What favors binding to an ABM domain-containing protein? A nanobody studied one mutant at a time

Target, an ABM domain-containing protein from an unclassified Lentisphaerota (possibly one domain of it): MSDKDMITLVVPIRSRSDKKDAVRKRLVELAGQTVKEEGNICYNVHEEVAAPGDFIIYEKWKNQSALDFHMEQEYLKSFLSDGTELLREEIKGIFCKSLN
Starting nanobody, numbered, like the target, sequentially along the chain shown: QVQLVESGGGSVQAGGSLRLSCVASGDVDGILSLGWFRQAPGKEREGVAALNVRSGRTYYADSVKGRFTVSLDNAKNTVYLQMNSLKPEDTALYYCAASTGYPFRPLSVKAYDYWGQGTQVTVSA

Predicted starting complex, target first:
Amino acid sequence: MSDKDMITLVVPIRSRSDKKDAVRKRLVELAGQTVKEEGNICYNVHEEVAAPGDFIIYEKWKNQSALDFHMEQEYLKSFLSDGTELLREEIKGIFCKSLN
Amino acid sequence: QVQLVESGGGSVQAGGSLRLSCVASGDVDGILSLGWFRQAPGKEREGVAALNVRSGRTYYADSVKGRFTVSLDNAKNTVYLQMNSLKPEDTALYYCAASTGYPFRPLSVKAYDYWGQGTQVTVSA
Repeated sequence: MSDKDMITLVVPIRSRSDKKDAVRKRLVELAGQTVKEEGNICYNVHEEVAAPGDFIIYEKWKNQSALDFHMEQEYLKSFLSDGTELLREEIKGIFCKSLN
Repeated sequence: QVQLVESGGGSVQAGGSLRLSCVASGDVDGILSLGWFRQAPGKEREGVAALNVRSGRTYYADSVKGRFTVSLDNAKNTVYLQMNSLKPEDTALYYCAASTGYPFRPLSVKAYDYWGQGTQVTVSA
């Protein structure tokens, strides 16, 4: 790890009940593109076992510039533009401090 | 707990300028995004401008690009909206908003957790 600038981000994604399969597919596609970004350290998509269609993404980025670059990518913007049709909740990331 | 207090609203003629201020207080160290929203009578609240606190990146609604500028004075915990070339269509109650989450859509009303009570801007023809 390069230094103290690393960003840990936890992102809940809440699909609409009839859209969970579509969202699952889109998130797997997003992850495939995202891991190719030079500034991405990890991008792990999880689905809640007790709540199918509810997802959590665990992300690490080298620094703020890496996260800013990710936010400009067309594949992310495309997913976000579909958000009102696919999701029941606005996407917000939770900045986290790693404890180990 | 974040409190937001807007000021600087008023009446101006079309073509005029106003600067809105919003002072944040309370648990301000956790704020990740600050935004300006507006609501005209009979319309839904809409995003006008937003600023990412960590990166300084700014976002604008298409209707205000080139006319409005959002800025932050971190030392004063104050976000500003400079509004130039005002039009009657800019008439609205203007709200300051803050989010402690990292908003993926900075101009979305749903991205913000804390709201001020608003300041009125009236632009006459």

The structures and the effects of every sequence change described here are inferred by computation from modelled complexes; none is measured.

The first mutant carries a single replacement, A111→L, late in the nanobody's CDR3 loop. Does a larger, greasy side chain help here?

Prediction: A111→L is predicted to be deleterious, so the starting design remains the best design so far. A111 makes only slight contact with the target's E90 and K92. L111 rests against both, and its backbone hydrogen-bonds to K92, but F104 loses contact with the target's L9 and K110 with E90. A likely reason is that a greasy side chain suits this charged pair poorly.

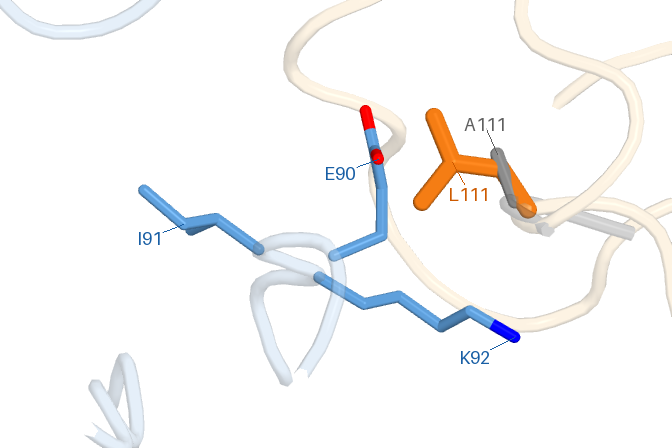
A111→L near target residues E90, I91 and K92, with the old side chain gray, the new one orange and the target blue. Here and below, any dashes link polar atoms that lie close in one sampled model; some don't hold up in repeat predictions, and the text doesn't count them.

Next, P103→R puts a long, charged side chain in the middle of CDR3. What happens to binding?

Prediction: a large loss; P103→R is predicted to be strongly damaging and is dropped. P103 lies close to the target's I91 and K92 without firm contact. R103 has no reliably modelled position, so its new contacts cannot be read. Placing a positive charge near K92 may be part of the problem.

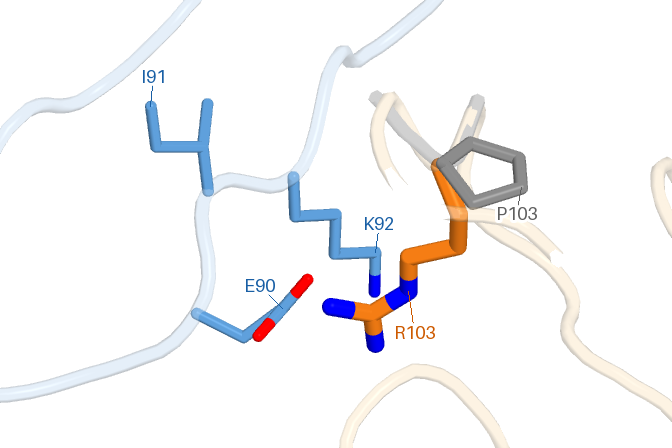
P103→R near target residues E90, I91 and K92.

Two positions earlier in CDR3, G101→K replaces a residue that has no side chain with a long, positive one. Gain or loss?

Prediction: G101→K is predicted to be advantageous and becomes the best design so far. G101 only grazes the target's K92 and G93, whereas K101 lies against K92 and I94 in the same loop. The gain probably comes from the added reach, which seems to outweigh the like charge of K92.

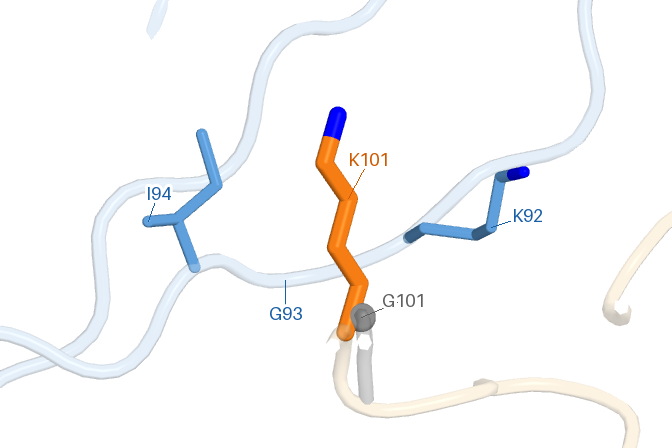
G101→K near target residues K92, G93 and I94.

A triple mutant now combines L32→Y in CDR1 with R105→I/S108→G in CDR3. Does it improve on the best design so far?

Prediction: binding is predicted to diminish greatly, and the mutant is set aside. Y32 still touches the target's F95, as L32 does. R105, however, gives up its salt bridge with E90, and S108 its hydrogen bond to the same residue. Losing polar partners for a negative charge is a plausible cause, though the three replacements are not separated.

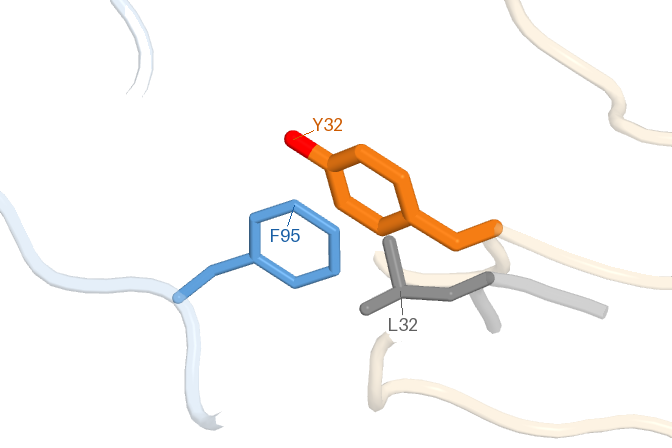
L32→Y near target residue F95.

Another triple mutant, Y102→L/R105→T/S108→D, lies entirely in CDR3. How does it fare?

Prediction: it is predicted to be highly deleterious, and none of it is kept. L102 holds the backbone hydrogen bond to the target's G93 and still meets F95, but exchanges L67 and M71 for L9. T105 keeps a hydrogen bond to E90 without the salt bridge, while D108 sets a negative charge beside that negative residue. Repulsion there is a reasonable suspect, but the replacements came together.

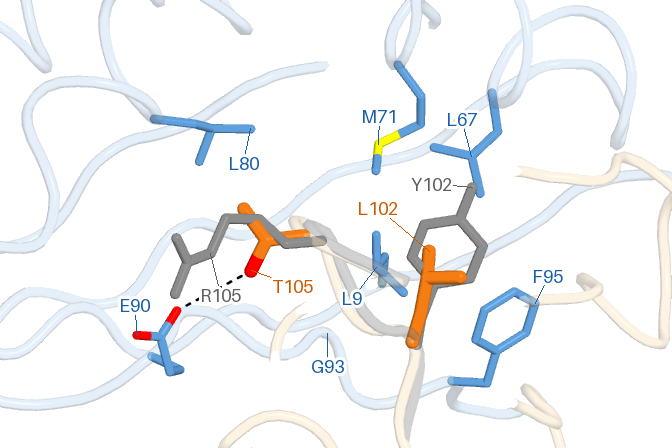
Y102→L and R105→T near target residues L9, L67, M71, L80, E90, G93 and F95.

What if T100→V/K101→G/F104→Y are made together in CDR3, taking position 101 back to glycine?

Prediction: a loss, so K101 stays. Residue 100 has no steady target contact in either form. G101 gives up the contact with I94. Y104 remains among V11, M71, L80 and I91 and gains a hydrogen bond to E59, but leaves L9 and K92. Since G101→K alone was predicted to help, undoing it probably contributes; the share of F104→Y is unknown.

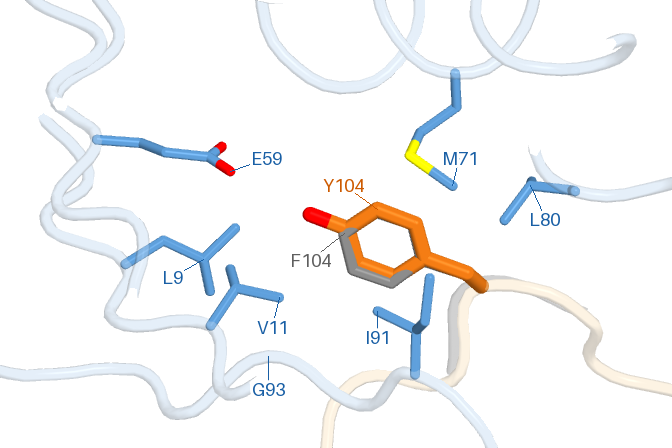
F104→Y near target residues L9, V11, E59, M71, L80, I91 and G93.

The next mutant spans all three loops: L32→V in CDR1, R57→K in CDR2 and Y102→G in CDR3. Are these smaller side chains tolerated?

Prediction: no; the combination is predicted to diminish binding greatly. V32 still reaches F95, and K57 keeps the salt bridge with the target's E72. G102 retains only the backbone hydrogen bond to G93, losing contact with L67, M71 and F95. That missing side chain is the clearest change, although the mutant does not prove it responsible.

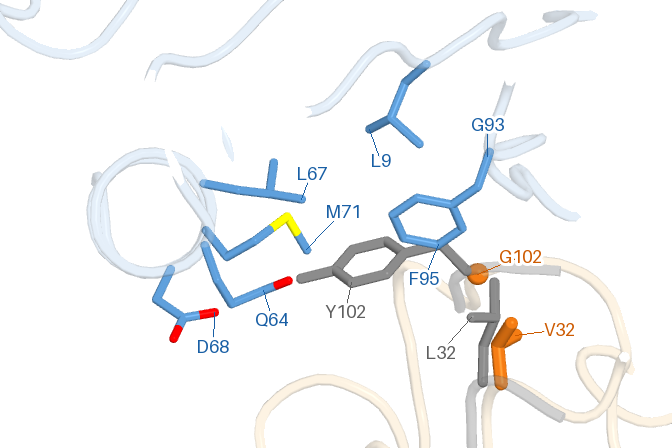
Y102→G and L32→V near target residues L9, Q64, L67, D68, M71, G93 and F95.

Consider L32→I/R57→T/F104→R, again one replacement per loop. What does a charge at position 104 do in this company?

Prediction: the mutant is predicted to be severely damaging. I32 keeps its contact with F95, but T57 loses the salt bridge with E72. R104 forms one with E59, yet gives up L9, V11 and K92. Putting a charge in a largely greasy pocket is a likely cost, one the new salt bridge may not repay.

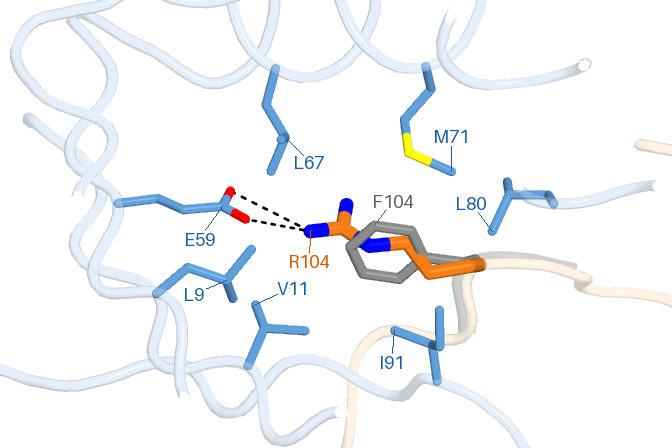
F104→R near target residues L9, V11, E59, L67, M71, L80 and I91.

R57→K in CDR2 is now paired with Y102→L in CDR3. Does this milder pair change anything?

Prediction: the pair is predicted to be neutral, and the best design so far is unchanged. K57 keeps the salt bridge with E72 and also touches D68. L102 loses L67 and M71 but gains L9, while F104 adds contact with L76 and a backbone hydrogen bond to I91. Both replacements preserve the character needed: positive at 57, greasy at 102.

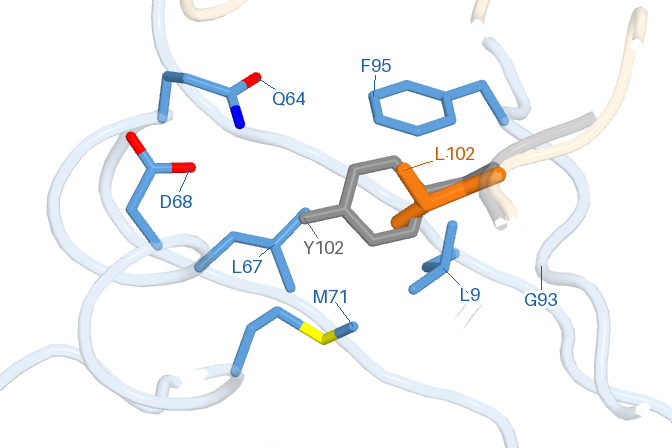
Y102→L in the mutant with R57→K, near target residues L9, Q64, L67, D68, M71, G93 and F95.

Now R54→N in CDR2 joins Y102→R in CDR3. Can arginine stand in for tyrosine?

Prediction: a large loss is predicted, and neither replacement is kept. R54 had hydrogen-bonded to the target's Q64 and touched F95; Y102 had sat among L67, M71, G93 and F95. Neither new side chain is placed reliably, so the contacts cannot apportion the loss. A charge among greasy neighbors at 102 is one plausible contributor.

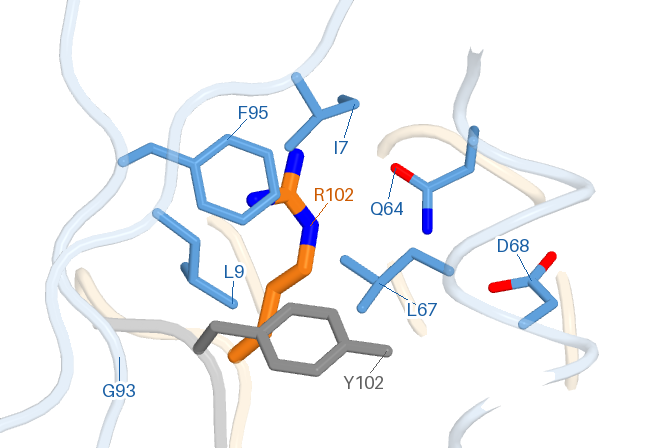
Y102→R, laid onto the earlier design's pose, near target residues I7, L9, Q64, L67, D68, G93 and F95.

What does Y102→L do alone?

Prediction: essentially nothing; it is predicted to be tolerated, without gain, and is not adopted. Its contacts shift as they did beside R57→K, so that lysine added no predicted effect there. The result also suggests that the heavy loss of Y102→L/R105→T/S108→D came mainly from positions 105 and 108. Leucine, it seems, supplies enough greasy surface here without an aromatic ring.

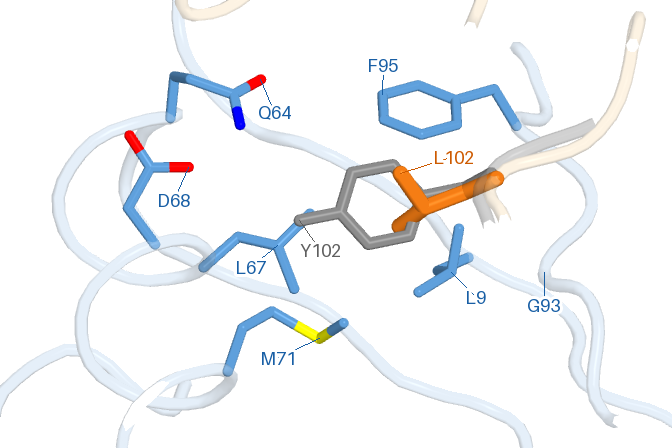
Y102→L alone, near target residues L9, Q64, L67, D68, M71, G93 and F95.

R54→Y/R57→Q in CDR2 are combined with A111→V in CDR3. How does removing two positive charges turn out?

Prediction: it is predicted to be greatly damaging. Y54 keeps F95 but loses the hydrogen bond to Q64, and Q57 no longer forms the salt bridge with E72. V111 rests on E90, while S108 loses its hydrogen bond there. Lost charge pairing at 57 is a likely factor, but not an isolated one.

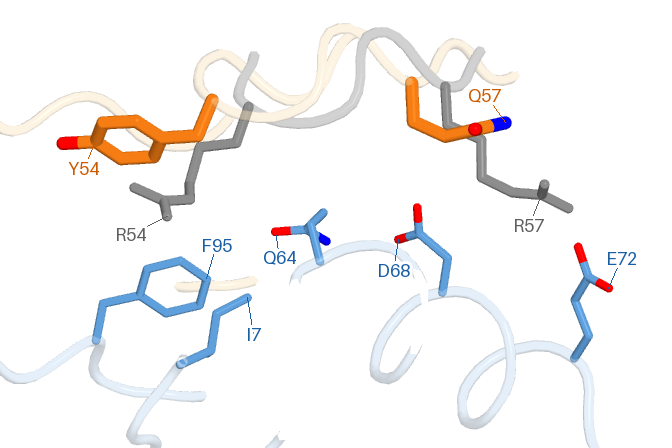
R54→Y and R57→Q near target residues I7, Q64, D68, E72 and F95.

Y102→L returns, this time with N52→R in CDR2. Does the partner matter?

Prediction: yes; the pair is predicted to boost binding, and both replacements join the best design so far. Because Y102→L alone was neutral, the gain points to N52→R, at least in this pairing. Yet N52 was only close to Q64, and R52 only comes near M71. The contacts do not explain the benefit.

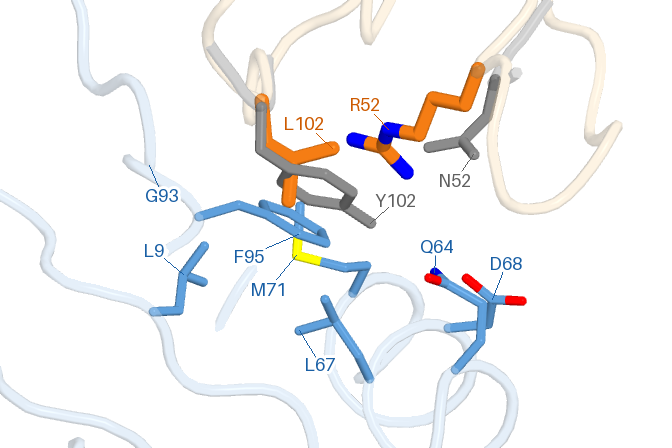
Y102→L and N52→R near target residues L9, Q64, L67, D68, M71, G93 and F95.

Two neighbors in CDR2 both become asparagine: R54→N/S55→N. Do two polar side chains serve as well?

Prediction: a loss, so R54 and S55 stay. N54 still hydrogen-bonds to Q64 but no longer touches F95. N55 gains contact with Q64 and a hydrogen bond to D68. The shorter reach at 54 may cost more than the new polar contacts return.

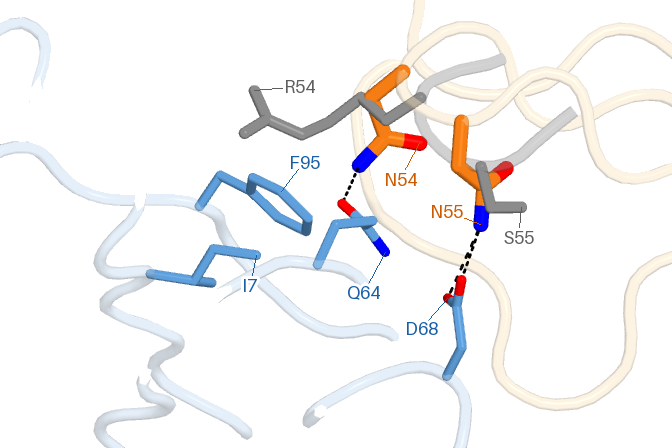
R54→N and S55→N near target residues I7, Q64, D68 and F95.

F104→L/S108→A/A111→L makes CDR3 greasier at two positions and trims its ring at 104. Is that favorable?

Prediction: it is predicted to be strongly deleterious. L104 keeps M71, L80 and I91 but loses V11 and L76. A108 touches E90 without a hydrogen bond, and D113 loses its salt bridge with K92. A111→L was damaging alone, so it probably contributes; a smaller side chain at 104 may too.

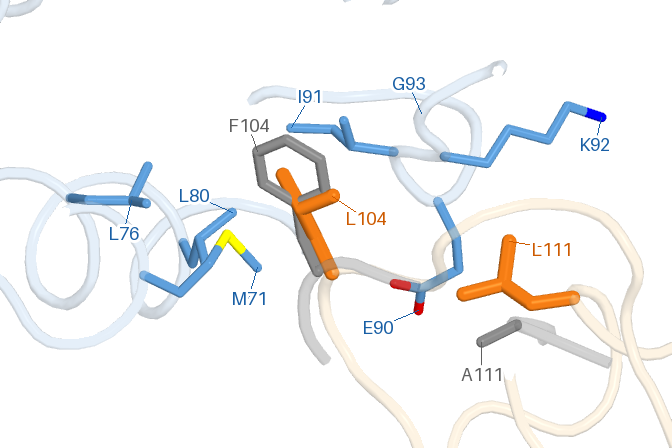
F104→L and A111→L near target residues M71, L76, L80, E90, I91, K92 and G93.

R52→L in CDR2 reverses the charge gained there, while L102→H/P103→Q alter CDR3. What follows?

Prediction: binding is predicted to drop sharply, and R52, L102 and P103 remain. L52 has no steady target contact. H102 touches more target residues than L102, adding L67 and M71, while Q103 stays only near M71 and K92. F104 loses L76 and its backbone hydrogen bond to I91. More contacts at 102 clearly do not ensure a better mutant; a polar ring may fit this greasy patch less well.

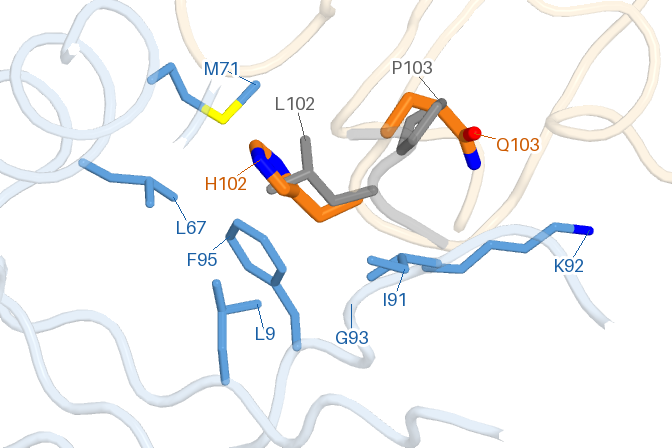
L102→H and P103→Q near target residues L9, L67, M71, I91, K92, G93 and F95.

Does R105→K, which keeps the positive charge, work alongside A111→Y in CDR3?

Prediction: a large loss is predicted. R105 had touched L80 and formed a salt bridge with E90, but neither K105 nor Y111 is placed reliably. The bulky ring at 111 is a reasonable suspect, since leucine there was also unfavorable; K105 cannot be judged separately.

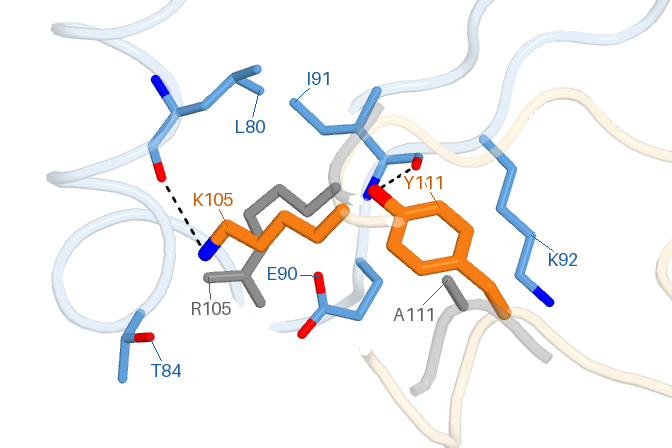
R105→K and A111→Y near target residues L80, T84, E90, I91 and K92.

Finally, L32→E in CDR1, R57→K in CDR2 and P103→A in CDR3 are made together. Is this mutant better or worse?

Prediction: it is predicted to be beneficial, and all three replacements are carried forward. E32 still touches F95; K57 only approaches E72, without the salt bridge; A103 has no steady contact. K110 gains a backbone hydrogen bond to K92, while R54 loses its hydrogen bond to Q64 and F104 its backbone one to I91. These mixed changes do not explain the gain or say which replacement supplies it.

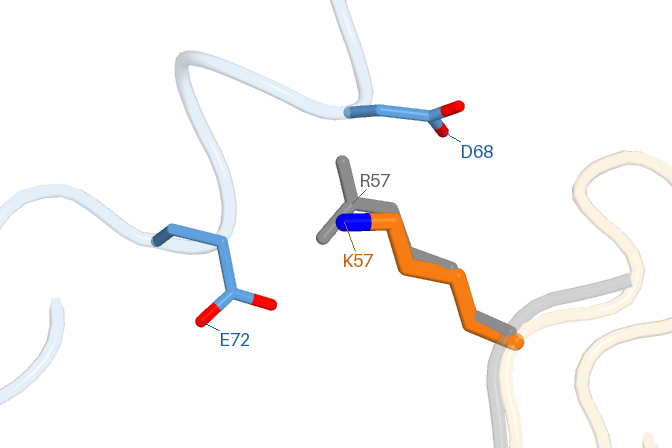
R57→K near target residues D68 and E72.

This last mutant is the overall best, predicted to be far better than the start. It carries L32→E/N52→R/R57→K/G101→K/Y102→L/P103→A.

Final nanobody: QVQLVESGGGSVQAGGSLRLSCVASGDVDGIESLGWFRQAPGKEREGVAALRVRSGKTYYADSVKGRFTVSLDNAKNTVYLQMNSLKPEDTALYYCAASTKLAFRPLSVKAYDYWGQGTQVTVSA

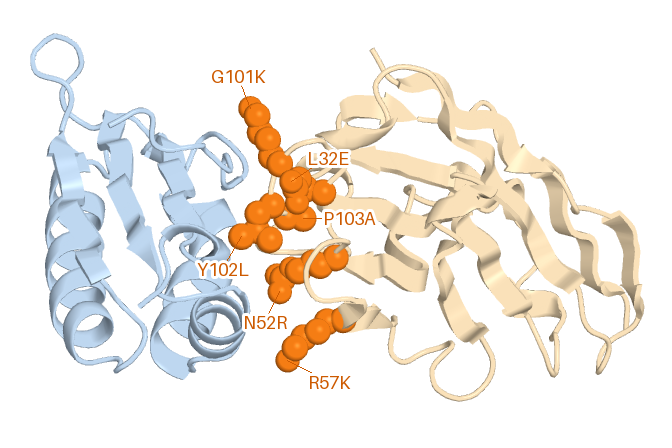
The whole final complex, with the target pale blue, the nanobody pale orange and the side chains that differ from the start shown as orange spheres.

What does this target want from a binder? The predictions favor a greasy CDR3 center. F104 fills a pocket lined by V11, M71, L76, L80 and I91, and every mutant replacing it lost, though always with other changes. At 102, leucine matches tyrosine; glycine, arginine and histidine appear only in mutants with large losses.

Around that center, the predictions favor polar and charged partners for the target's E90 and K92 loop: R105 and S108 facing E90, and D113 facing K92. Replacements at 105 and 108 always accompanied large losses. K101 is a gain shown on its own. Small A111 is best left alone, and arginine at 103 avoided, while alanine there is acceptable in the final combination.

In CDR2, R54 is worth keeping, R52 is favored for reasons the contacts leave open, and lysine can replace arginine at 57. At 32, glutamate appears in the best design, but its own effect remains untested.